The target is a DUF721 domain-containing protein from an Omnitrophica bacterium.

Target sequence: MDNIEDIIKDVIGNMASRKMEEHDKIHRLWVNVLSETELKHTKLLGVKDGRIAVVVDSPAWLYQMNTRKRKILQILKEEMATVESIYFKVGKIS

Starting nanobody, numbered sequentially along the chain like the target: QVQLQESGGGLVQPGGSLRLSCAASGLTSSIRALGWFRQAPGKEREFVAMIHRSVDYTDYADSVKGRFTISRDNGKNTVYLQMDSLKPEDTAVYYCAAFARGPLDSRIASKYSSWGQGTQVTVSS

Predicted complex (target, then binder):
């Protein structure tokens, strides 16, 4: 499961109740780790096995978020040890 | 300095409604969200709901989801908690609180930086 398209499909298609608790906590942390500007240009799609899938609304924001990915991941791991990775893809936010 | 003033508490019958208000002043740019907690006698303070100041994000405790609605005005200086279908279990002092940048988990009371004095809600037949 190394292709981001496959990761996103897997995360979206498998929303069990335990996954919903993990997703809800990650979403809560996500809105509090990002700046307001970053939040307006990103949308959390889902979480599976510590892998976080996020859509960004432009190639410029893809670059920006990938630049900050390591720090965001470090901060999230301090709050949730099960967080492993973040994957960004360009797409529509609304 | 951040100051929070709750109002709108009172006595209602089961199934009734109340609307709480939290008037905020002195909010700095470091404040990301406003939330509601409640505390029943002999219990710890419990998360109820939170609303982010600048993005469309709200969070609710499972026990109130579908019955309570948090909202804010355009100025973002007043937050409301509409409480419908009230139950005796909702009886508590309700507190408004401010959530600053830095902490991440907005369901944890100790992560909130400023607190109002509380307003009593009593649901009794």
């Amino acid at each position: 499961m190394d292709n981001i398209e496959d990761i996103i499909k897997d995360v979206i298609g498998n929303m069990a109740s335990r996954k919903m608790e993990e997703h809800d906590k990650i979403h809560r942390l996500w809105v509090n780790v990002l700046s307001e500007t970053e939040l307006k240009h990103t949308k959390l799609l889902g979480v599976k096995d510590g892998r976080i899938a996020v859509v960004v609304d432009s190639p410029a924001w893809l670059y920006q978020m990938n630049t900050r990915k390591r720090k965001i991941l470090q901060i999230l791991k301090e709050e949730m040890a099960t967080v492993e990775s973040i994957y960004f893809k360009v797409g529509k936010i609304s | 300095q951040v100051q929070l003033q709750e109002s709108g508490g009172g006595l209602v019958q089961p199934g009734g409604s109340l609307r709480l208000s939290c008037a905020a002043s002195g909010l700095t740019s470091s404040i990301r969200a406003l939330g509601w907690f409640r505390q029943a006698p002999g219990k710890e303070r419990e998360f109820v709901a939170m609303i982010h100041r600048s993005v469309d994000y709200t969070d609710y405790a499972d026990s109130v989801k579908g019955r309570f609605t948090i909202s804010r005005d355009n100025g973002k200086n007043t937050v409301y908690l509409q409480m419908d279908s009230l139950k005796p279990e909702d009886t508590a002092v309700y507190y408004c609180a401010a959530f600053a940048r830095g902490p991440l988990d907005s369901r944890i009371a100790s992560k909130y930086s400023s607190w109002g004095q509380g307003t009593q809600v009593t649901v009794s037949s």

All structures and binding outcomes reported here are computed predictions, not measurements.

The predicted interface of the first variant, S30D, is about as good as that of the parent sequence. Position 30 lies in the binder's CDR1 and makes no consistent contact with the target as either serine or aspartate. The added negative charge appears too far from the interface to matter, and Ser30 stays.

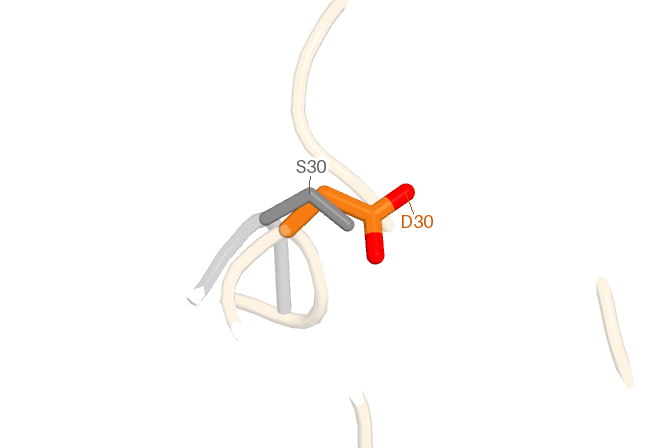
S30D has no target residue near enough to draw; in all close-ups the old side chain is gray, the new one orange and target residues blue. Each close-up shows one of several predicted models, with close polar atoms joined by dashes; some don't hold up in repeat predictions, and the text doesn't count them.

Given S106D in CDR3, predicted binding drops sharply. The binder's Ser106 forms a hydrogen bond with target Asn32, whereas the aspartate variant has no reliable placement on the target. Aspartate can also accept hydrogen bonds, but it is larger and charged, and this site may have little room for it.

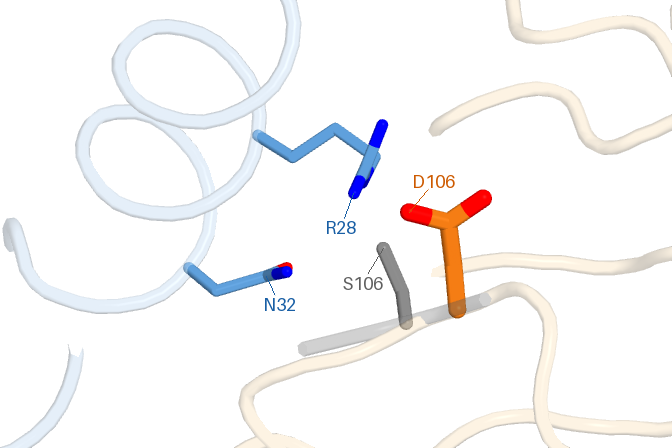
S106D is shown with target Arg28 and Asn32.

R107D, also in CDR3, pushes predicted binding far downward. The binder's Arg107 lies against target Arg28, bringing like charges close together. An aspartate might be expected to turn that repulsion into a salt bridge, yet no dependable complex emerges. Arginines can stack through their flat guanidinium groups, so the original contact may be worth more than its charges suggest.

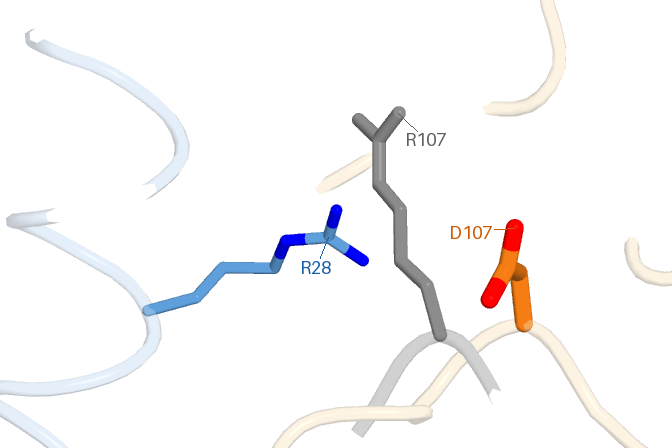
R107D is shown with target Arg28.

The next variant combines V55I, F99Y and R107Y: predicted binding deteriorates greatly versus the parent sequence. In the parent, Val55 of CDR2 rests against target Leu39, while Phe99 and Arg107 of CDR3 meet target Asn32 and Arg28, respectively. The substitutions enlarge one hydrophobic side chain, add a hydroxyl to another and replace a charge with an aromatic ring. The variant's position on the target is uncertain, and the loss cannot be assigned to any one of them.

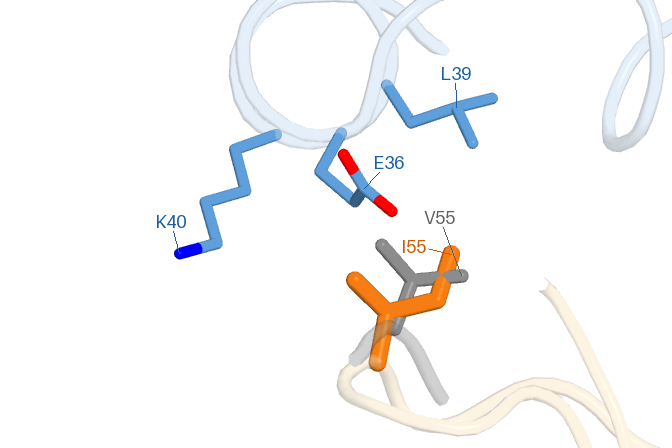
V55I is shown with target Glu36, Leu39 and Lys40, with the variant overlaid on the parent's pose.

With Y57W, D105N and R107V together, the predicted interface is much weaker than the parent's. The binder's Tyr57, in CDR2, covers target His27 and Val31, and its Asp105, in CDR3, forms a salt bridge with target Arg28 alongside Arg107. The variant enlarges the ring and removes both charged neighbors of Arg28. It finds no well-defined binding mode, and the individual effects remain unresolved.

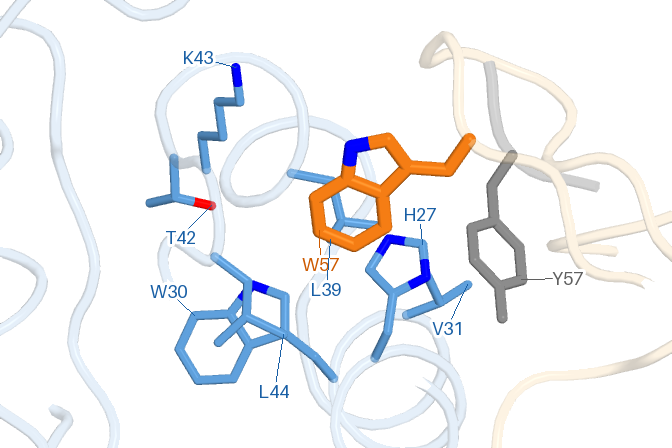
Y57W is shown with nearby target residues, including His27, Trp30, Val31 and Leu39.

Predicted binding falls steeply with R107E. Glutamate has more reach than aspartate, but it too yields no credible complex in which to pair with target Arg28. Both acidic replacements lose as single substitutions, which suggests that the binder's Arg107 contributes through its packing or by shaping CDR3.

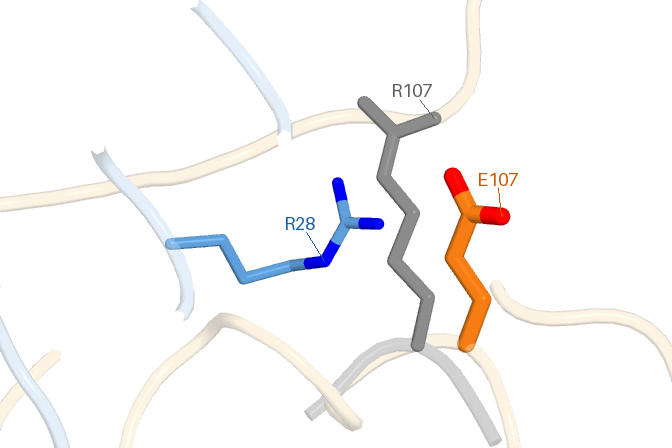
R107E is shown with target Arg28, with the variant overlaid on the parent's pose.

P103L drives predicted binding well below that of the parent sequence. The binder's Pro103, in CDR3, only grazes target Asn32, and the leucine variant cannot be placed with confidence. So slight a contact does not explain the loss. The position adjoins binder Leu104, which contacts target Asn32, Val33, Ile75 and Glu79, so a branched hydrophobic side chain here may disturb that part of the loop.

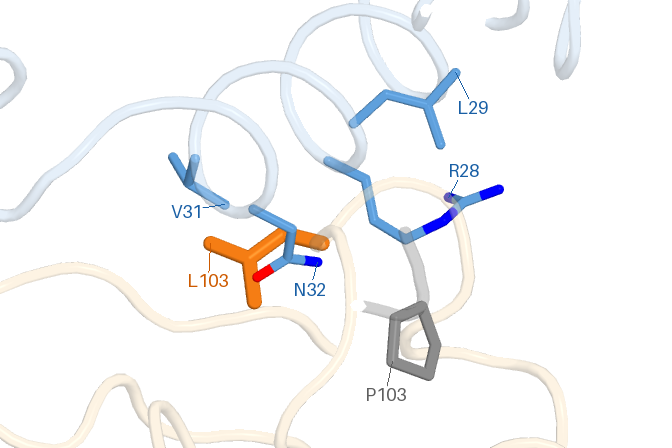
P103L is shown with target Arg28, Leu29, Val31 and Asn32, with the variant overlaid on the parent's pose.

For D105G, the prediction is a large deterioration in binding. Glycine removes the side chain that forms the binder's salt bridge with target Arg28, and no settled complex results. It offers no replacement contact and makes the backbone more flexible, either of which could loosen the hold of CDR3.

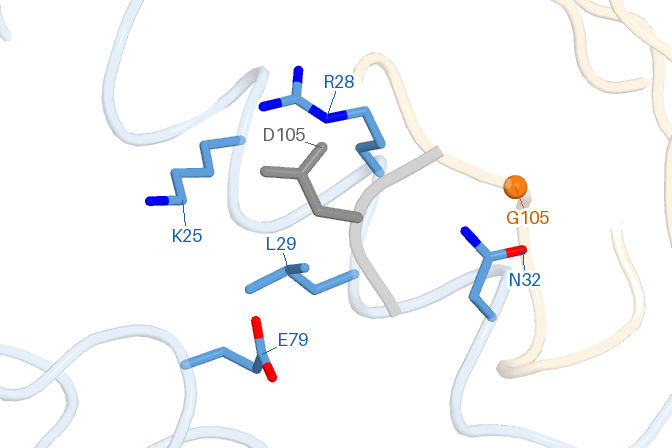
D105G is shown with target Lys25, Arg28, Leu29, Asn32 and Glu79, with the variant overlaid on the parent's pose.

The interface predicted for F99Q, R101N and D105E, all in CDR3, is far poorer than the parent's. The variant gives up the Phe99 ring beside target Asn32, removes the positive charge of Arg101 at the fringe of target Glu36, and lengthens the acid that pairs with target Arg28. Its placement is unreliable. Keeping a negative charge at binder position 105 is not enough in this combination, although any of the substitutions could be responsible.

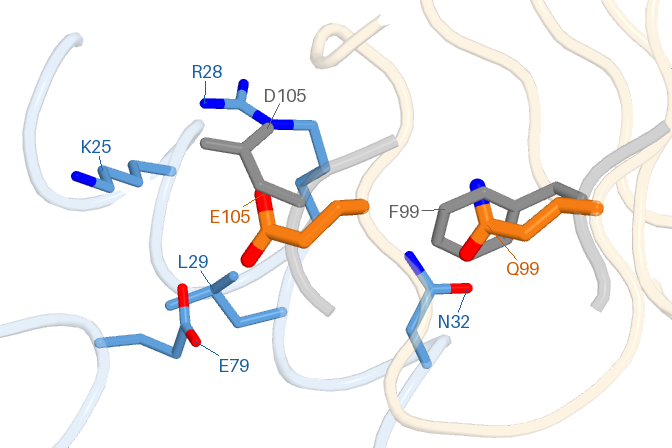
D105E and F99Q are shown with target Lys25, Arg28, Leu29, Asn32 and Glu79, with the variant overlaid on the parent's pose.

Given R32Y in CDR1, predicted binding drops. The binder's Arg32 lies against target Asn32 and donates hydrogen bonds to the backbone of target Val31, Asn32 and Leu34, where a helix gives way to a loop. Tyrosine keeps only the packing with Asn32. Binder Leu104 also loses its packing with target Asn32, Val33 and Ile75, which suggests that the bulky ring shifts the fit of CDR3.

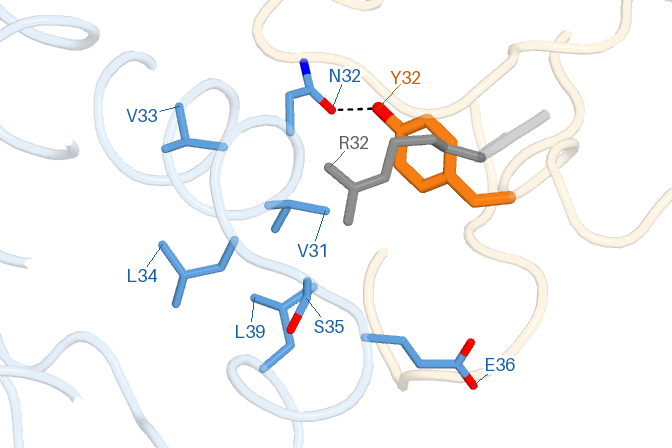
R32Y is shown with target Val31 through Glu36 and Leu39.

R32I leaves predicted binding about level with the parent sequence. Isoleucine likewise touches target Asn32 without the backbone hydrogen bonds. Here, however, binder Arg101 gains a hydrogen bond to the backbone of target Leu34, and binder Leu104 loses only its packing with Asn32. This compensation may explain why isoleucine is tolerated better than tyrosine. With no clear gain, the parent keeps Arg32.

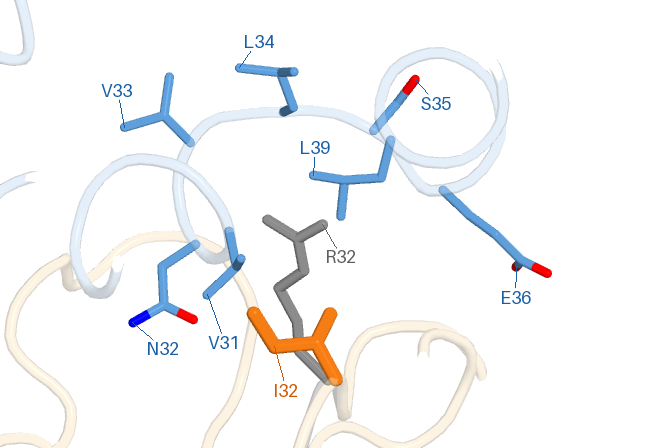
R32I is shown with target Val31 through Glu36 and Leu39.

With S54E in CDR2, predicted binding improves over the parent sequence. Both serine and glutamate lie against target Glu36, and no new hydrogen bond or salt bridge appears at this position. The longer side chain may provide more contact surface, but it also places an acid beside an acid, so the contacts do not readily explain the gain. S54E is carried forward into the parent sequence.

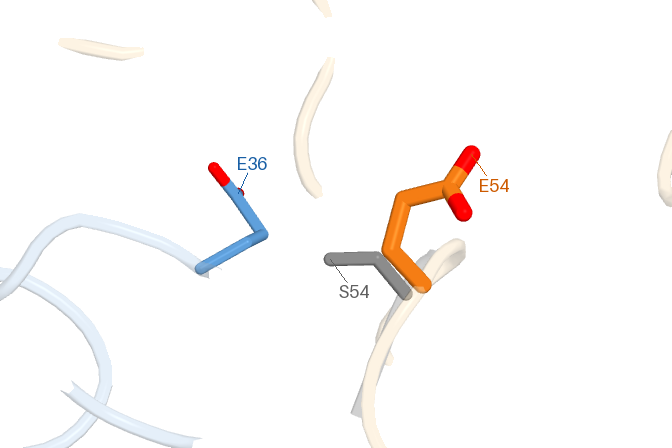
S54E is shown with target Glu36.

On this background, Y57F, S106D and R107Y give a predicted interface far weaker than the parent's. The binder loses the hydroxyl of the ring that meets target His27 and Val31, the serine that bonds to target Asn32, and the arginine beside target Arg28. No convincing complex forms. S106D alone causes a large loss on the starting sequence and could suffice here, so the variant says little about the other substitutions.

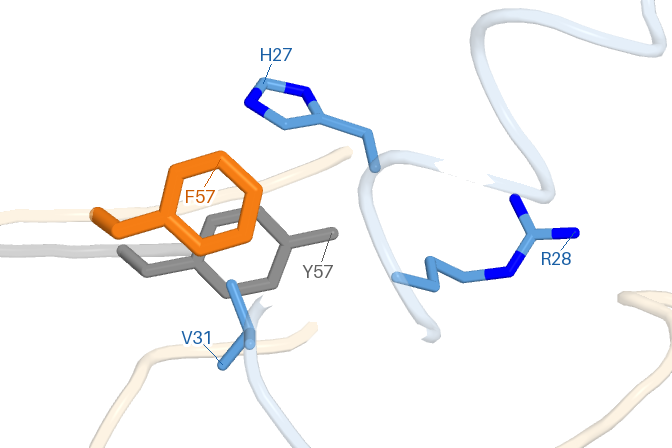
Y57F is shown with target His27, Arg28 and Val31.

Given P103R, D105Q and S106A in CDR3, predicted binding rises. The binder's Gln105 gives up the salt bridge with target Arg28, and instead lies against target Leu29 and forms a hydrogen bond with target Glu79. Its neutral amide can donate to a carboxylate that aspartate would repel. Binder Ala106 loses the serine's hydrogen bond and only brushes target Asn32, as does Arg103, like the proline before it. Elsewhere, binder His52 picks up contact with target Val31, while binder Tyr57 loses contact with target His27.

The new Gln105 contacts are a plausible source of the gain, but no variant isolates them. The result does show that the salt bridge at position 105, the hydroxyl at 106 and the proline at 103 are dispensable in this combination. All three substitutions join the parent sequence.

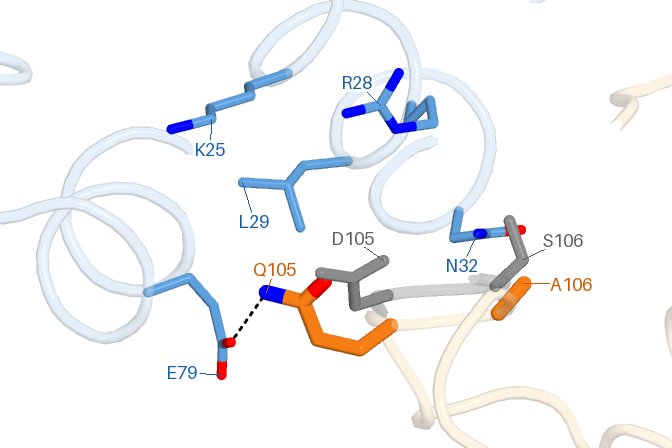
D105Q and S106A are shown with target Lys25, Arg28, Leu29, Asn32 and Glu79.

Together, V55L, Y57K and A106M push predicted binding sharply downward. In the current parent, Val55 sits against target Glu36 and Leu39, Tyr57 covers target Val31, and Ala106 lies at the edge of target Asn32. The variant enlarges both small side chains and replaces the aromatic ring with a flexible, charged one. Crowding or lost hydrophobic contact could account for its uncertain placement, but the effects cannot be separated.

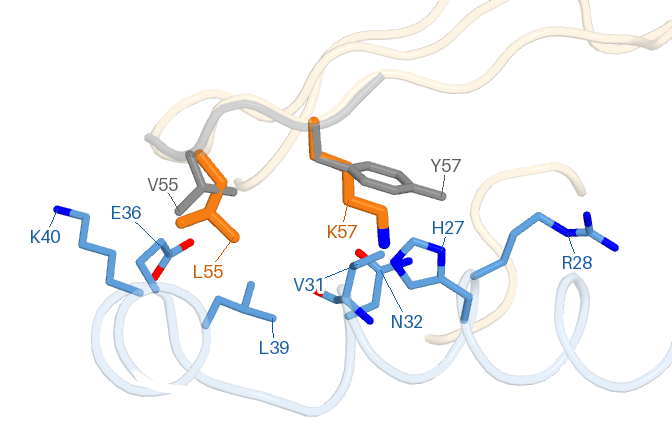
V55L and Y57K are shown with nearby target residues, including His27, Val31, Glu36 and Leu39, with the variant overlaid on the parent's pose.

For R32P, E54L and F99Y, predicted binding deteriorates severely versus the parent sequence. The binder's Arg32 now forms a salt bridge with target Glu36, in addition to hydrogen bonds with the backbone of target Asn32 and Leu34. Proline can supply neither interaction and constrains CDR1. The variant also puts a hydrophobic leucine beside Glu36 and adds a hydroxyl to the ring that meets Asn32. No dependable structure of the complex is available to distinguish among these causes.

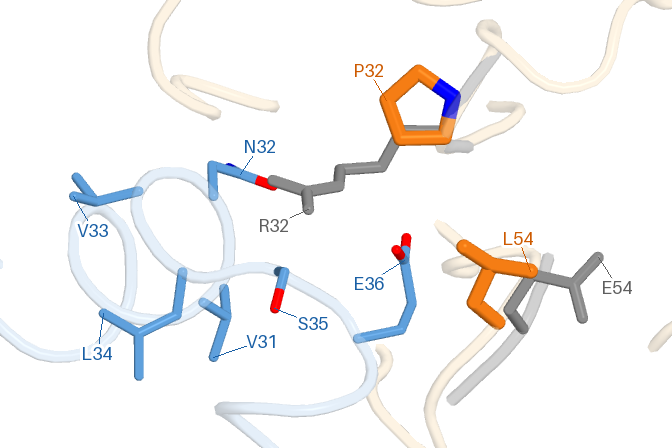
R32P and E54L are shown with target Val31 through Glu36, with the variant overlaid on the parent's pose.

The predicted interface with H52K, D59I and F99W is much worse than the parent's. In CDR2, His52 contacts target Val31 and forms a hydrogen bond with target Asn32, while Asp59 lies against target Arg28. The variant exchanges the compact histidine for a long cation, removes the acid beside Arg28 and enlarges the binder's Phe99 ring next to Asn32. It has no well-supported binding mode, and each substitution is a possible cause.

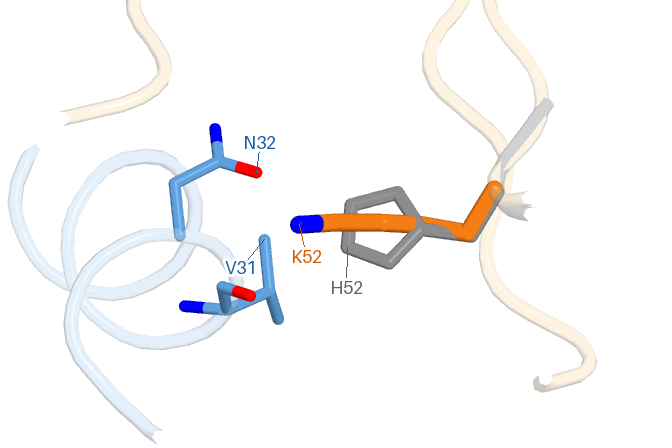
H52K is shown with target Val31 and Asn32, with the variant overlaid on the parent's pose.

Predicted binding drops steeply with R32E, and the variant cannot be reliably positioned. Glutamate cannot donate the hydrogen bonds that the binder's Arg32 makes to the target backbone, and it replaces the partner of target Glu36 with a like charge. Since neutral isoleucine is tolerated on the starting sequence, repulsion may matter more here than the loss of arginine itself.

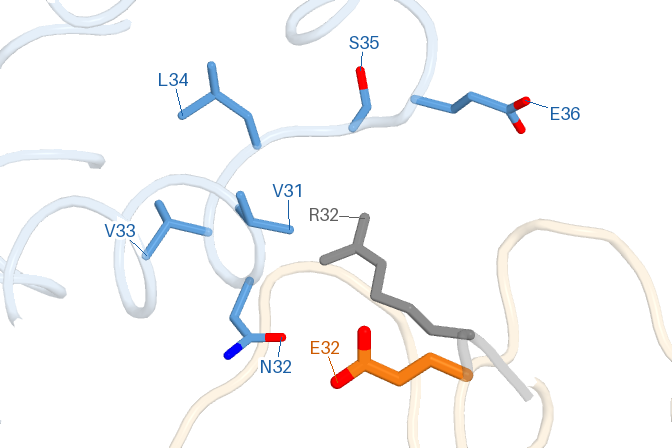
R32E is shown with target Val31 through Glu36.

A106R pushes predicted binding far below that of the parent sequence. The binder's Ala106 makes only marginal contact with target Asn32, and the arginine variant yields no trustworthy complex. Arginine adds bulk and a positive charge near target Arg28. Aspartate, with the opposite charge, also loses at this position, so limited space is the simplest inference.

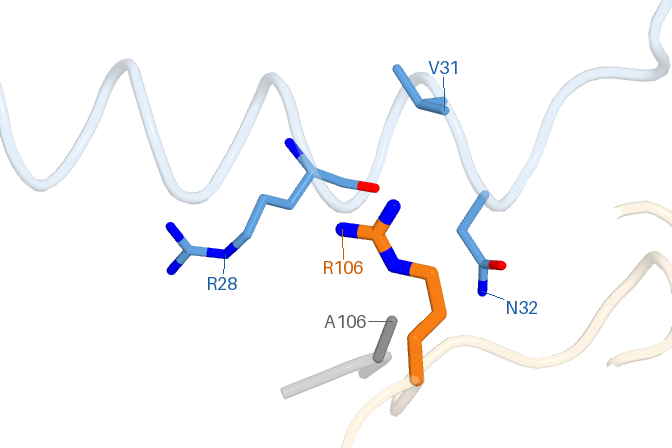
A106R is shown with target Arg28, Val31 and Asn32.

The best design overall carries S54E, P103R, D105Q and S106A. Its predicted binding is far better than that of the starting nanobody, although the modelled interface is only moderately confident.

Final sequence: QVQLQESGGGLVQPGGSLRLSCAASGLTSSIRALGWFRQAPGKEREFVAMIHREVDYTDYADSVKGRFTISRDNGKNTVYLQMDSLKPEDTAVYYCAAFARGRLQARIASKYSSWGQGTQVTVSS

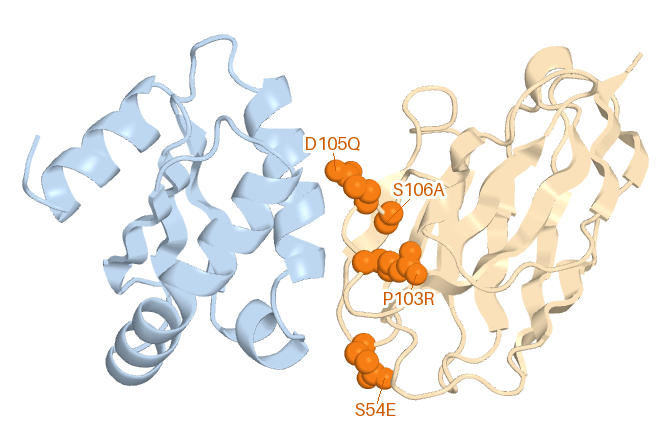
The final complex is shown with the target in pale blue, the binder in pale orange and the side chains that differ from the start as orange spheres.

The predictions favor a binder that surrounds target Asn32 and the helix leading up to it. Binder Leu104 forms a backbone hydrogen bond with Asn32 and extends its hydrophobic side chain to target Val33, Ile75 and Glu79. Binder His52 and Phe99 also meet Asn32, while Tyr57 covers target Val31 and Val55 reaches target Leu39. These preferences rest mainly on the modelled contacts, because Leu104 is never varied and the others change only in combinations.

Around target Glu36, the favored arrangement has arginines at binder positions 32 and 101 forming salt bridges, with Arg32 also bonding to the target backbone. Isoleucine is tolerated at position 32 of the starting sequence, whereas tyrosine and especially glutamate are disfavored. At position 54, glutamate is preferred to serine despite the neighboring acid.

In CDR3, the predictions favor a small side chain at position 106, a glutamine at 105 that reaches target Leu29 and Glu79, and an arginine at 107 against target Arg28, which binder Asp59 also contacts. Gln105 is supported only in company with Arg103 and Ala106. The substitutions to avoid are leucine at 103, glycine at 105, large or charged residues at 106, and acids at 107, even though an acid there looks like a natural match for the target's charge.